The target, a YCII-related domain-containing protein from Streptomyces spiralis: MWYLVELEYIPDKFAPVRPDHRNYLVGLTREGKLGFAGRFDDDSGGVFLYGPGTEQELQTLMDNDPYILEGVVARRTVRPFVPGVAFGLLPEDHYE

The starting binder, a nanobody: EVQLVESGGGLVQAGGSLRLSCVASGIIDLDSEHAWYRQPPGNERDWVATISRGRTYYADSVKGRFTVSRDNAKNTLYLQMNSLEPEDTATYYCWDDDSAIWGQGTLVTVSS

The two are predicted to dock like this:
Amino acid sequence: MWYLVELEYIPDKFAPVRPDHRNYLVGLTREGKLGFAGRFDDDSGGVFLYGPGTEQELQTLMDNDPYILEGVVARRTVRPFVPGVAFGLLPEDHYE
Amino acid sequence: EVQLVESGGGLVQAGGSLRLSCVASGIIDLDSEHAWYRQPPGNERDWVATISRGRTYYADSVKGRFTVSRDNAKNTLYLQMNSLEPEDTATYYCWDDDSAIWGQGTLVTVSS
């Protein structure tokens, strides 16, 4: 199962944690556990496609996110998601 | 490949001002988040300031004294440091979120 997650950030708390959060997400993508991650253009939050995996694995992955650990997240929503049509959001060498 | 090179560090008296530069080589995303961190001697790296799409964020210890900015035409991130205090003594690093790359650092020493 895939899960679409939206996080809302507490203002001014996300900035100091961003490098650790970024590195965590890149790791998950390389492990095949995260389909994409992005942020809203006003810095208010982000959207994440976790999977494929179980709901228990999802909870573990979210609980280990530096934004969750450091109290950056004001609210989160989680919805089971069926991926459809997608193209690359960024060039493949963007992370190399 | 992106590389980040900081410059502008040096020795300055308390109350003085200094401007740090971070020049990016290669192609960088202008919408990427950029930040300054500092590592005081014998201590862990601390967040200083962030600029994200024109929005700026500051650690409480530097708010009102430091200003982060970016010149997109020059691919350069700046940190203007005013009213410097001895506690600002550190190696200052820049960070590019998109590439997840740190610069090599520039040393700032503030004498009393």

Both chains are numbered sequentially, without an antibody numbering scheme. Every structure and outcome here is computed, and none is measured.

The target site includes a helical stretch bearing F14, A15, P16, R18, P19, R22 and N23, the strand residue R39, the acidic loop residues D12 and D41 to D43, and another loop bearing H94 and Y95. At the start, the binder's CDR2 faces the acidic residues, CDR1 lies near target R18 and R39, and CDR3 reaches target R22 and H94. The binder's framework residues Y37, W47 and W102 cover the helical stretch. Each variant mutates the incumbent, the best binder so far.

## Variant 1: Y57L

Judged against the starting binder, Y57L in CDR2 confers diminished predicted binding. The tyrosine lies against target D12, F14 and D43 and hydrogen-bonds to D43. Leucine has neither ring nor hydroxyl, which may matter, but the variant yields no reliable model of the complex to inspect. Y57 stays.

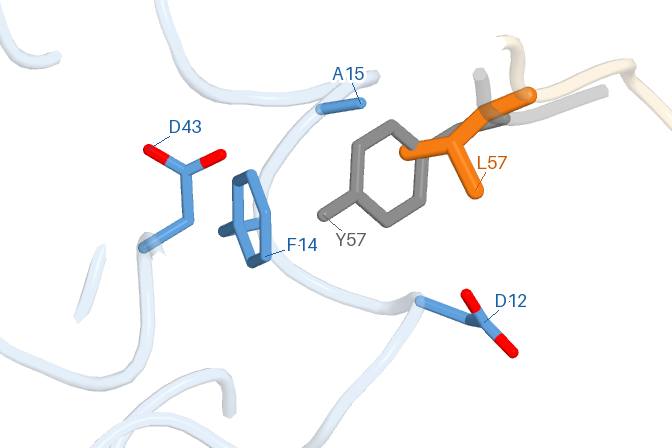
Y57L near target D12, F14, A15 and D43, with the old side chain gray, the new one orange and target residues blue. These views use one predicted model apiece and draw its polar contacts as dashes; the text goes by what most predictions agree on, which may be fewer bonds.

## Variant 2: S99Y and A100V

The predicted affinity for S99Y with A100V, both in CDR3, is greatly improved. The original small residues only graze target R22 and N23. Now Y99 rests against target H94, and V100 against target R22 and Y95, while the binder's W95 gains contact with target R18 and R22. The larger side chains probably bury more surface, though their shares cannot be separated here. Both are carried forward.

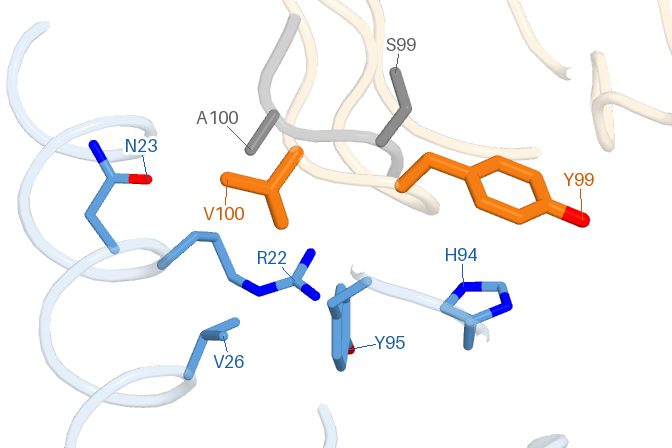
S99Y and A100V with target R22, N23, V26, H94 and Y95.

## Variant 3: G54R

Modelled engagement of the target intensifies with G54R. This CDR2 glycine has no lasting contact, whereas arginine forms a salt bridge with target D41, plausibly a good match for the acidic loop. The binder's E33 also shifts its salt bridge from target R18 to R39. R54 joins the incumbent.

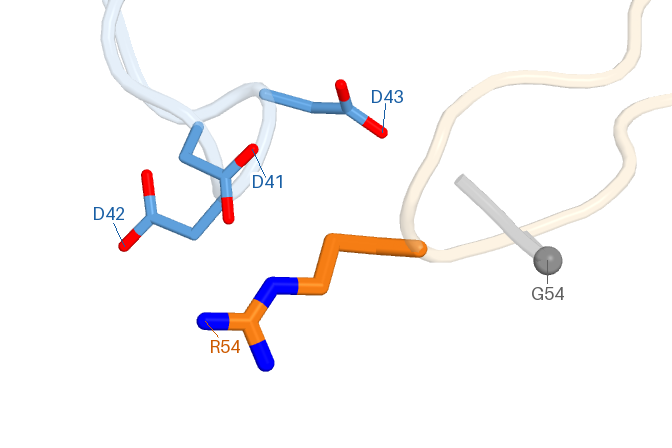
G54R by target D41, D42 and D43, with the old binder laid onto the new pose.

## Variant 4: Y99D

The computed effect of Y99D is reduced binding. Aspartate gives up the ring's contact with target H94 and finds no steady partner. The binder's D98 also loses its backbone hydrogen bond to target H94, and V100 parts from target Y95. The tyrosine therefore seems to help seat this stretch of CDR3, and it is retained.

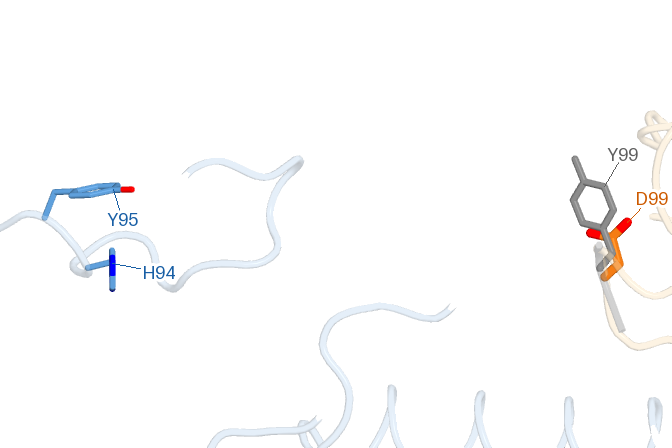
Y99D beside target H94 and Y95.

## Variant 5: D97N

Applied to the incumbent, D97N in CDR3 is predicted to be about neutral for binding. Aspartate forms salt bridges with target R18, R22 and R39. Asparagine forfeits these but lies against R18 and R22 and hydrogen-bonds to R22, while the binder's E33 regains its salt bridge with target R18. These contacts may offset the lost charge. D97 remains.

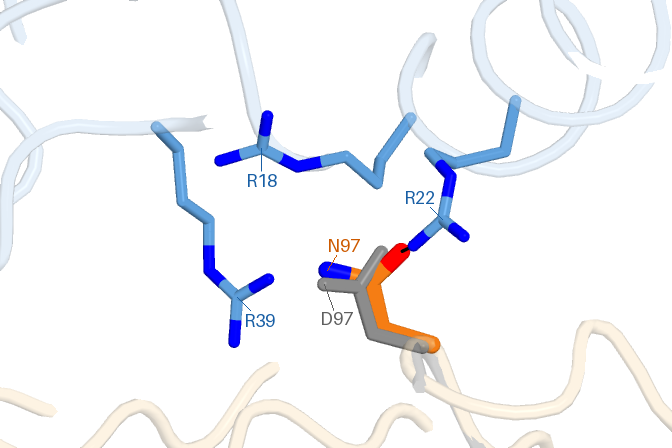
D97N among target R18, R22 and R39.

## Variant 6: W95Y and Y99R

For W95Y with Y99R, expected binding is lower. In CDR3, tryptophan spans target R18, P19 and R22, but tyrosine reaches only P19. Arginine at 99 keeps contact with target H94 and adds a hydrogen bond to its backbone. The smaller ring at 95 is the likelier culprit, although the pair cannot establish this. Neither is kept.

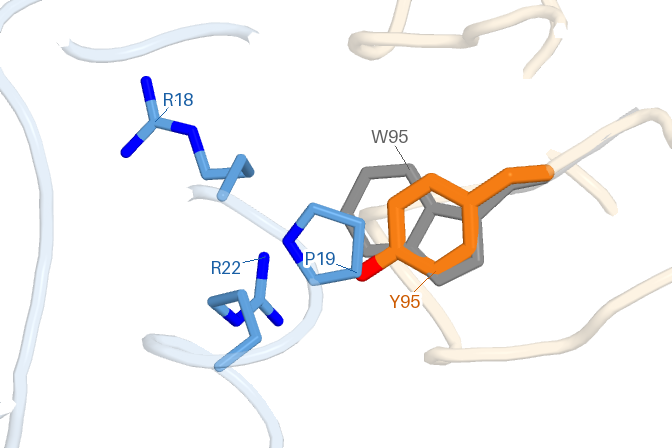
W95Y near target R18, P19 and R22.

## Variant 7: W95F

Judged against the incumbent, W95F confers weaker predicted binding. Like tyrosine, phenylalanine holds target P19 but loses R18 and R22. With this mutation standing alone, the inference is firmer: the broad indole appears necessary to reach the flanking arginines. W95 stays.

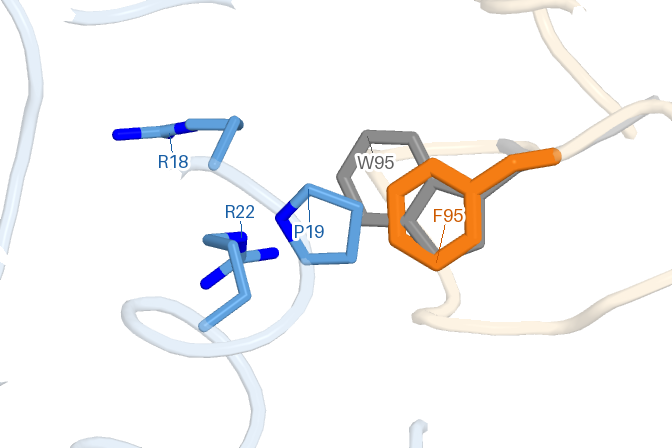
W95F near target R18, P19 and R22.

## Variant 8: R53K

Predicted affinity for R53K in CDR2 is essentially unaltered. The arginine's salt bridge with target D41 disappears, and lysine makes no stable contact. The binder's R54 gains a hydrogen bond to the backbone of target D41, so it may suffice to hold this loop. The incumbent keeps R53.

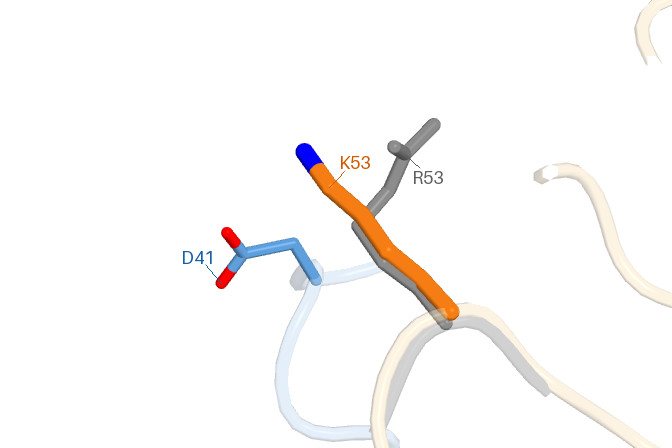
R53K beside target D41.

## Variant 9: E33L and R55N

Engagement by the variant carrying E33L and R55N is modelled as stronger. In CDR1, E33 pairs with target R39 but sits close to the like charge of target D43. Leucine removes that presumed repulsion and nestles against target F14 and R39. In CDR2, position 55 trades a salt bridge with target D12 for a hydrogen bond to target D43. Either mutation could supply the gain, and both are adopted.

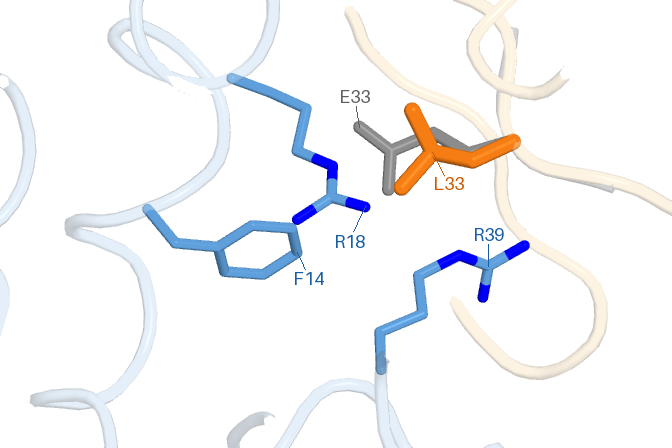
E33L with target F14, R18 and R39.

## Variant 10: L33R and S52V

The computed effect of L33R with S52V is sharply reduced binding. R33 forms a salt bridge with target D43 but brings positive charge close to target R18 and R39. In CDR2, valine cannot make the hydrogen bond that S52 donates to target D43. Repulsion and the lost hydroxyl may both contribute. The incumbent stands.

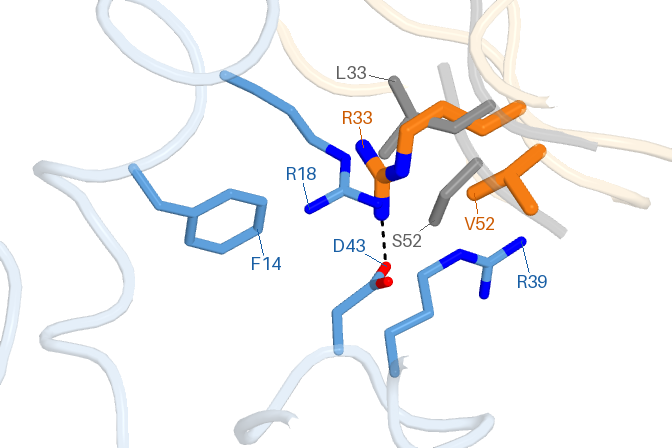
L33R and S52V with target F14, R18, R39 and D43.

## Variant 11: Y57R and V100E

Applied together, Y57R and V100E strongly disfavor binding in the prediction. R57 forms salt bridges with target D12 and D43 and still touches F14, but loses A15. E100 keeps target R22 and hydrogen-bonds to the backbone of target N23, but leaves target Y95. The new polar contacts seem a poor exchange for the ring and the nonpolar valine, though neither mutation can be blamed alone. Both are discarded.

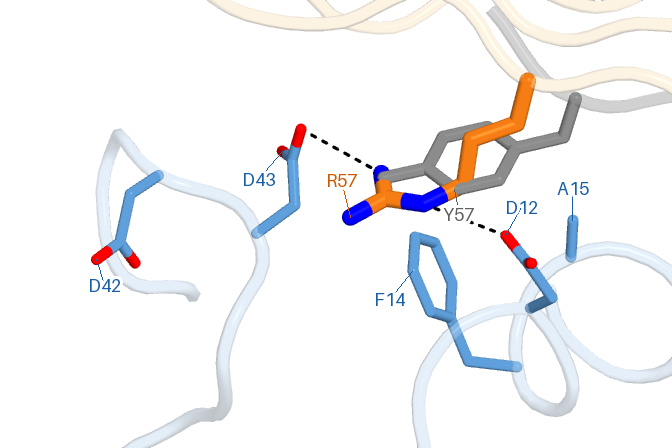
Y57R with target D12, F14, A15, D42 and D43.

## Variant 12: L33I and D98G

For L33I with D98G, expected binding is about steady. Isoleucine keeps target R39 and lets go of F14, which suggests some latitude in shape at 33. In CDR3, position 98 hydrogen-bonds to target H94 through its own backbone, as glycine still can. The incumbent is unchanged.

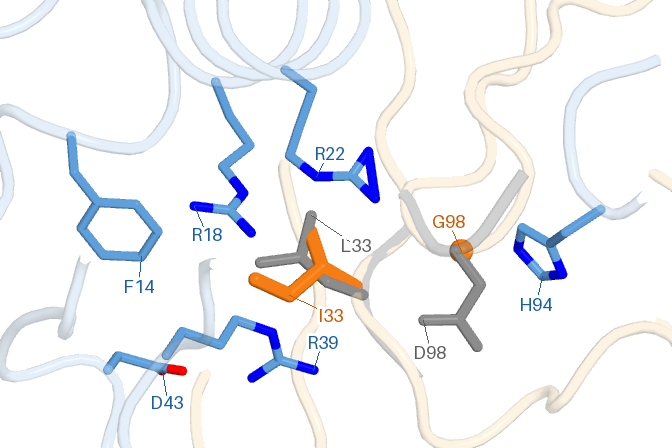
L33I and D98G with target F14, R18, R22, R39, D43 and H94.

## Variant 13: D98E

Judged against the incumbent, D98E confers no clear change in predicted binding. The backbone hydrogen bond to target H94 persists, and the longer side chain now leans on that histidine without evident benefit. D98 remains.

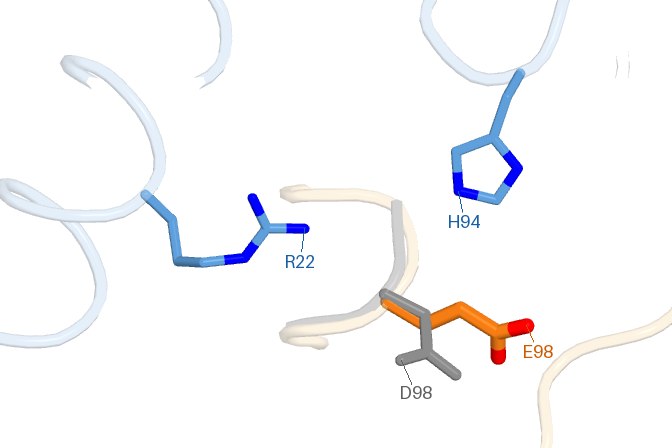
D98E near target R22 and H94.

## Variant 14: S32A and D98L

Predicted affinity for S32A with D98L is about the same. In CDR1, alanine drops the serine's hydrogen bond to target R39. L98 touches target H94 and preserves the backbone bond. Unless the effects cancel, neither side chain seems to matter much. Neither mutation is adopted.

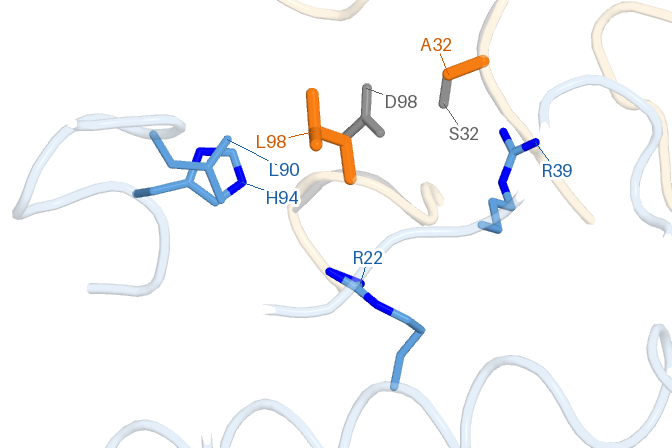
S32A and D98L with target R22, R39, L90 and H94.

## Variant 15: V100Y

Modelled engagement wanes with V100Y. Tyrosine keeps target R22 but loses target Y95. The binder's D98 and Y99 both release target H94, and its W95 loses target R22. The ring is probably too bulky here and displaces CDR3. V100 stays.

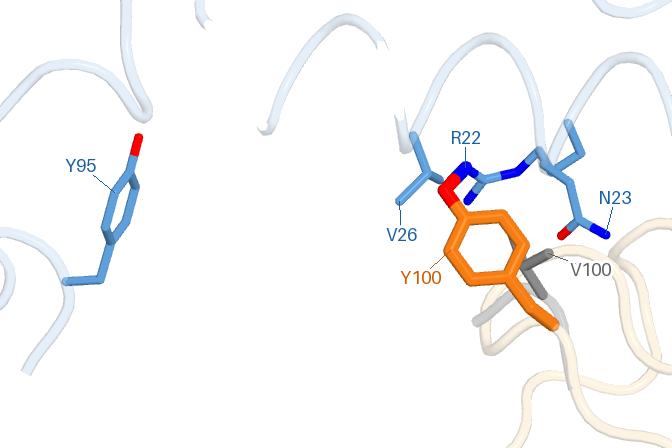
V100Y with target R22, N23, V26 and Y95.

## Variant 16: L33G and D97A

The computed effect of L33G with D97A is much weaker binding. Glycine loses target F14 and only brushes R18 and R39. Alanine keeps a backbone hydrogen bond to target R22 but none of the salt bridges. The binder's T50 and Y57 also lose target A15. Since isoleucine and asparagine are tolerated at these respective positions, lost bulk or hydrogen bonding may matter more than charge, though the mutations are not separated. Neither is kept.

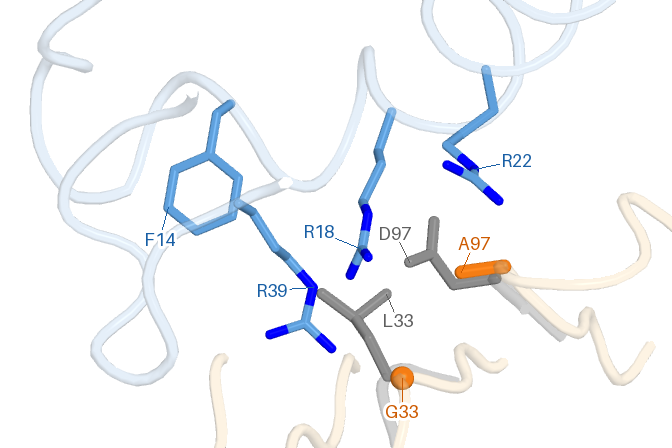
L33G and D97A with target F14, R18, R22 and R39.

## What the target asks of a binder

The best design is variant 9, which carries E33L, G54R, R55N, S99Y and A100V and is predicted to bind far better than the starting binder, with a confidently modelled interface.

Its sequence: EVQLVESGGGLVQAGGSLRLSCVASGIIDLDSLHAWYRQPPGNERDWVATISRRNTYYADSVKGRFTVSRDNAKNTLYLQMNSLEPEDTATYYCWDDDYVIWGQGTLVTVSS

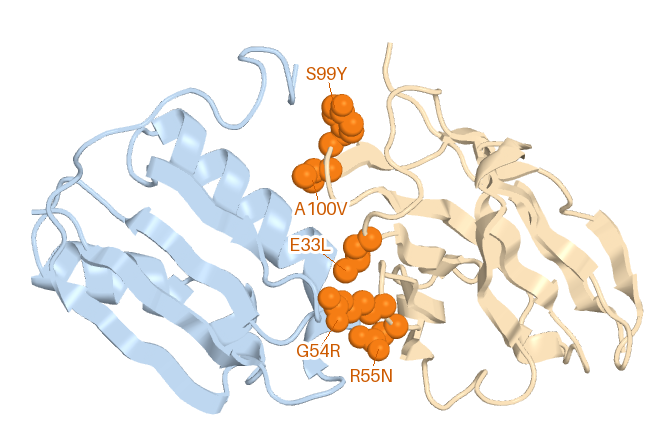
The final complex, with the target pale blue, the binder pale orange and side chains that differ from the start as orange spheres.

The predictions favor aromatic cover at several binder positions: tryptophan at 95 across target R18, P19 and R22, tyrosine at 57 against target F14 and D43, and tyrosine at 99 against target H94. Compact valine suits 100, and leucine or isoleucine suits 33, between the target's opposing charges. The framework residues Y37, W47 and W102 contact the helix but are never varied.

Toward the target's acidic loop, the predictions favor arginine at 54, with serine at 52 and asparagine at 55 as hydrogen-bond partners, although these last two are changed only in pairs. Position 97 accepts aspartate or asparagine, while 98 is permissive, and 32 and 53 tolerate the replacements tried.

The predictions disfavor smaller rings at 95, leucine at 57, aspartate at 99 and a bulky ring at 100. Paired mutations also caution against charge at 33, 57 or 100, and against stripping the side chains from 33 and 97 together. An added salt bridge appears most useful where it displaces no close-fitting contact.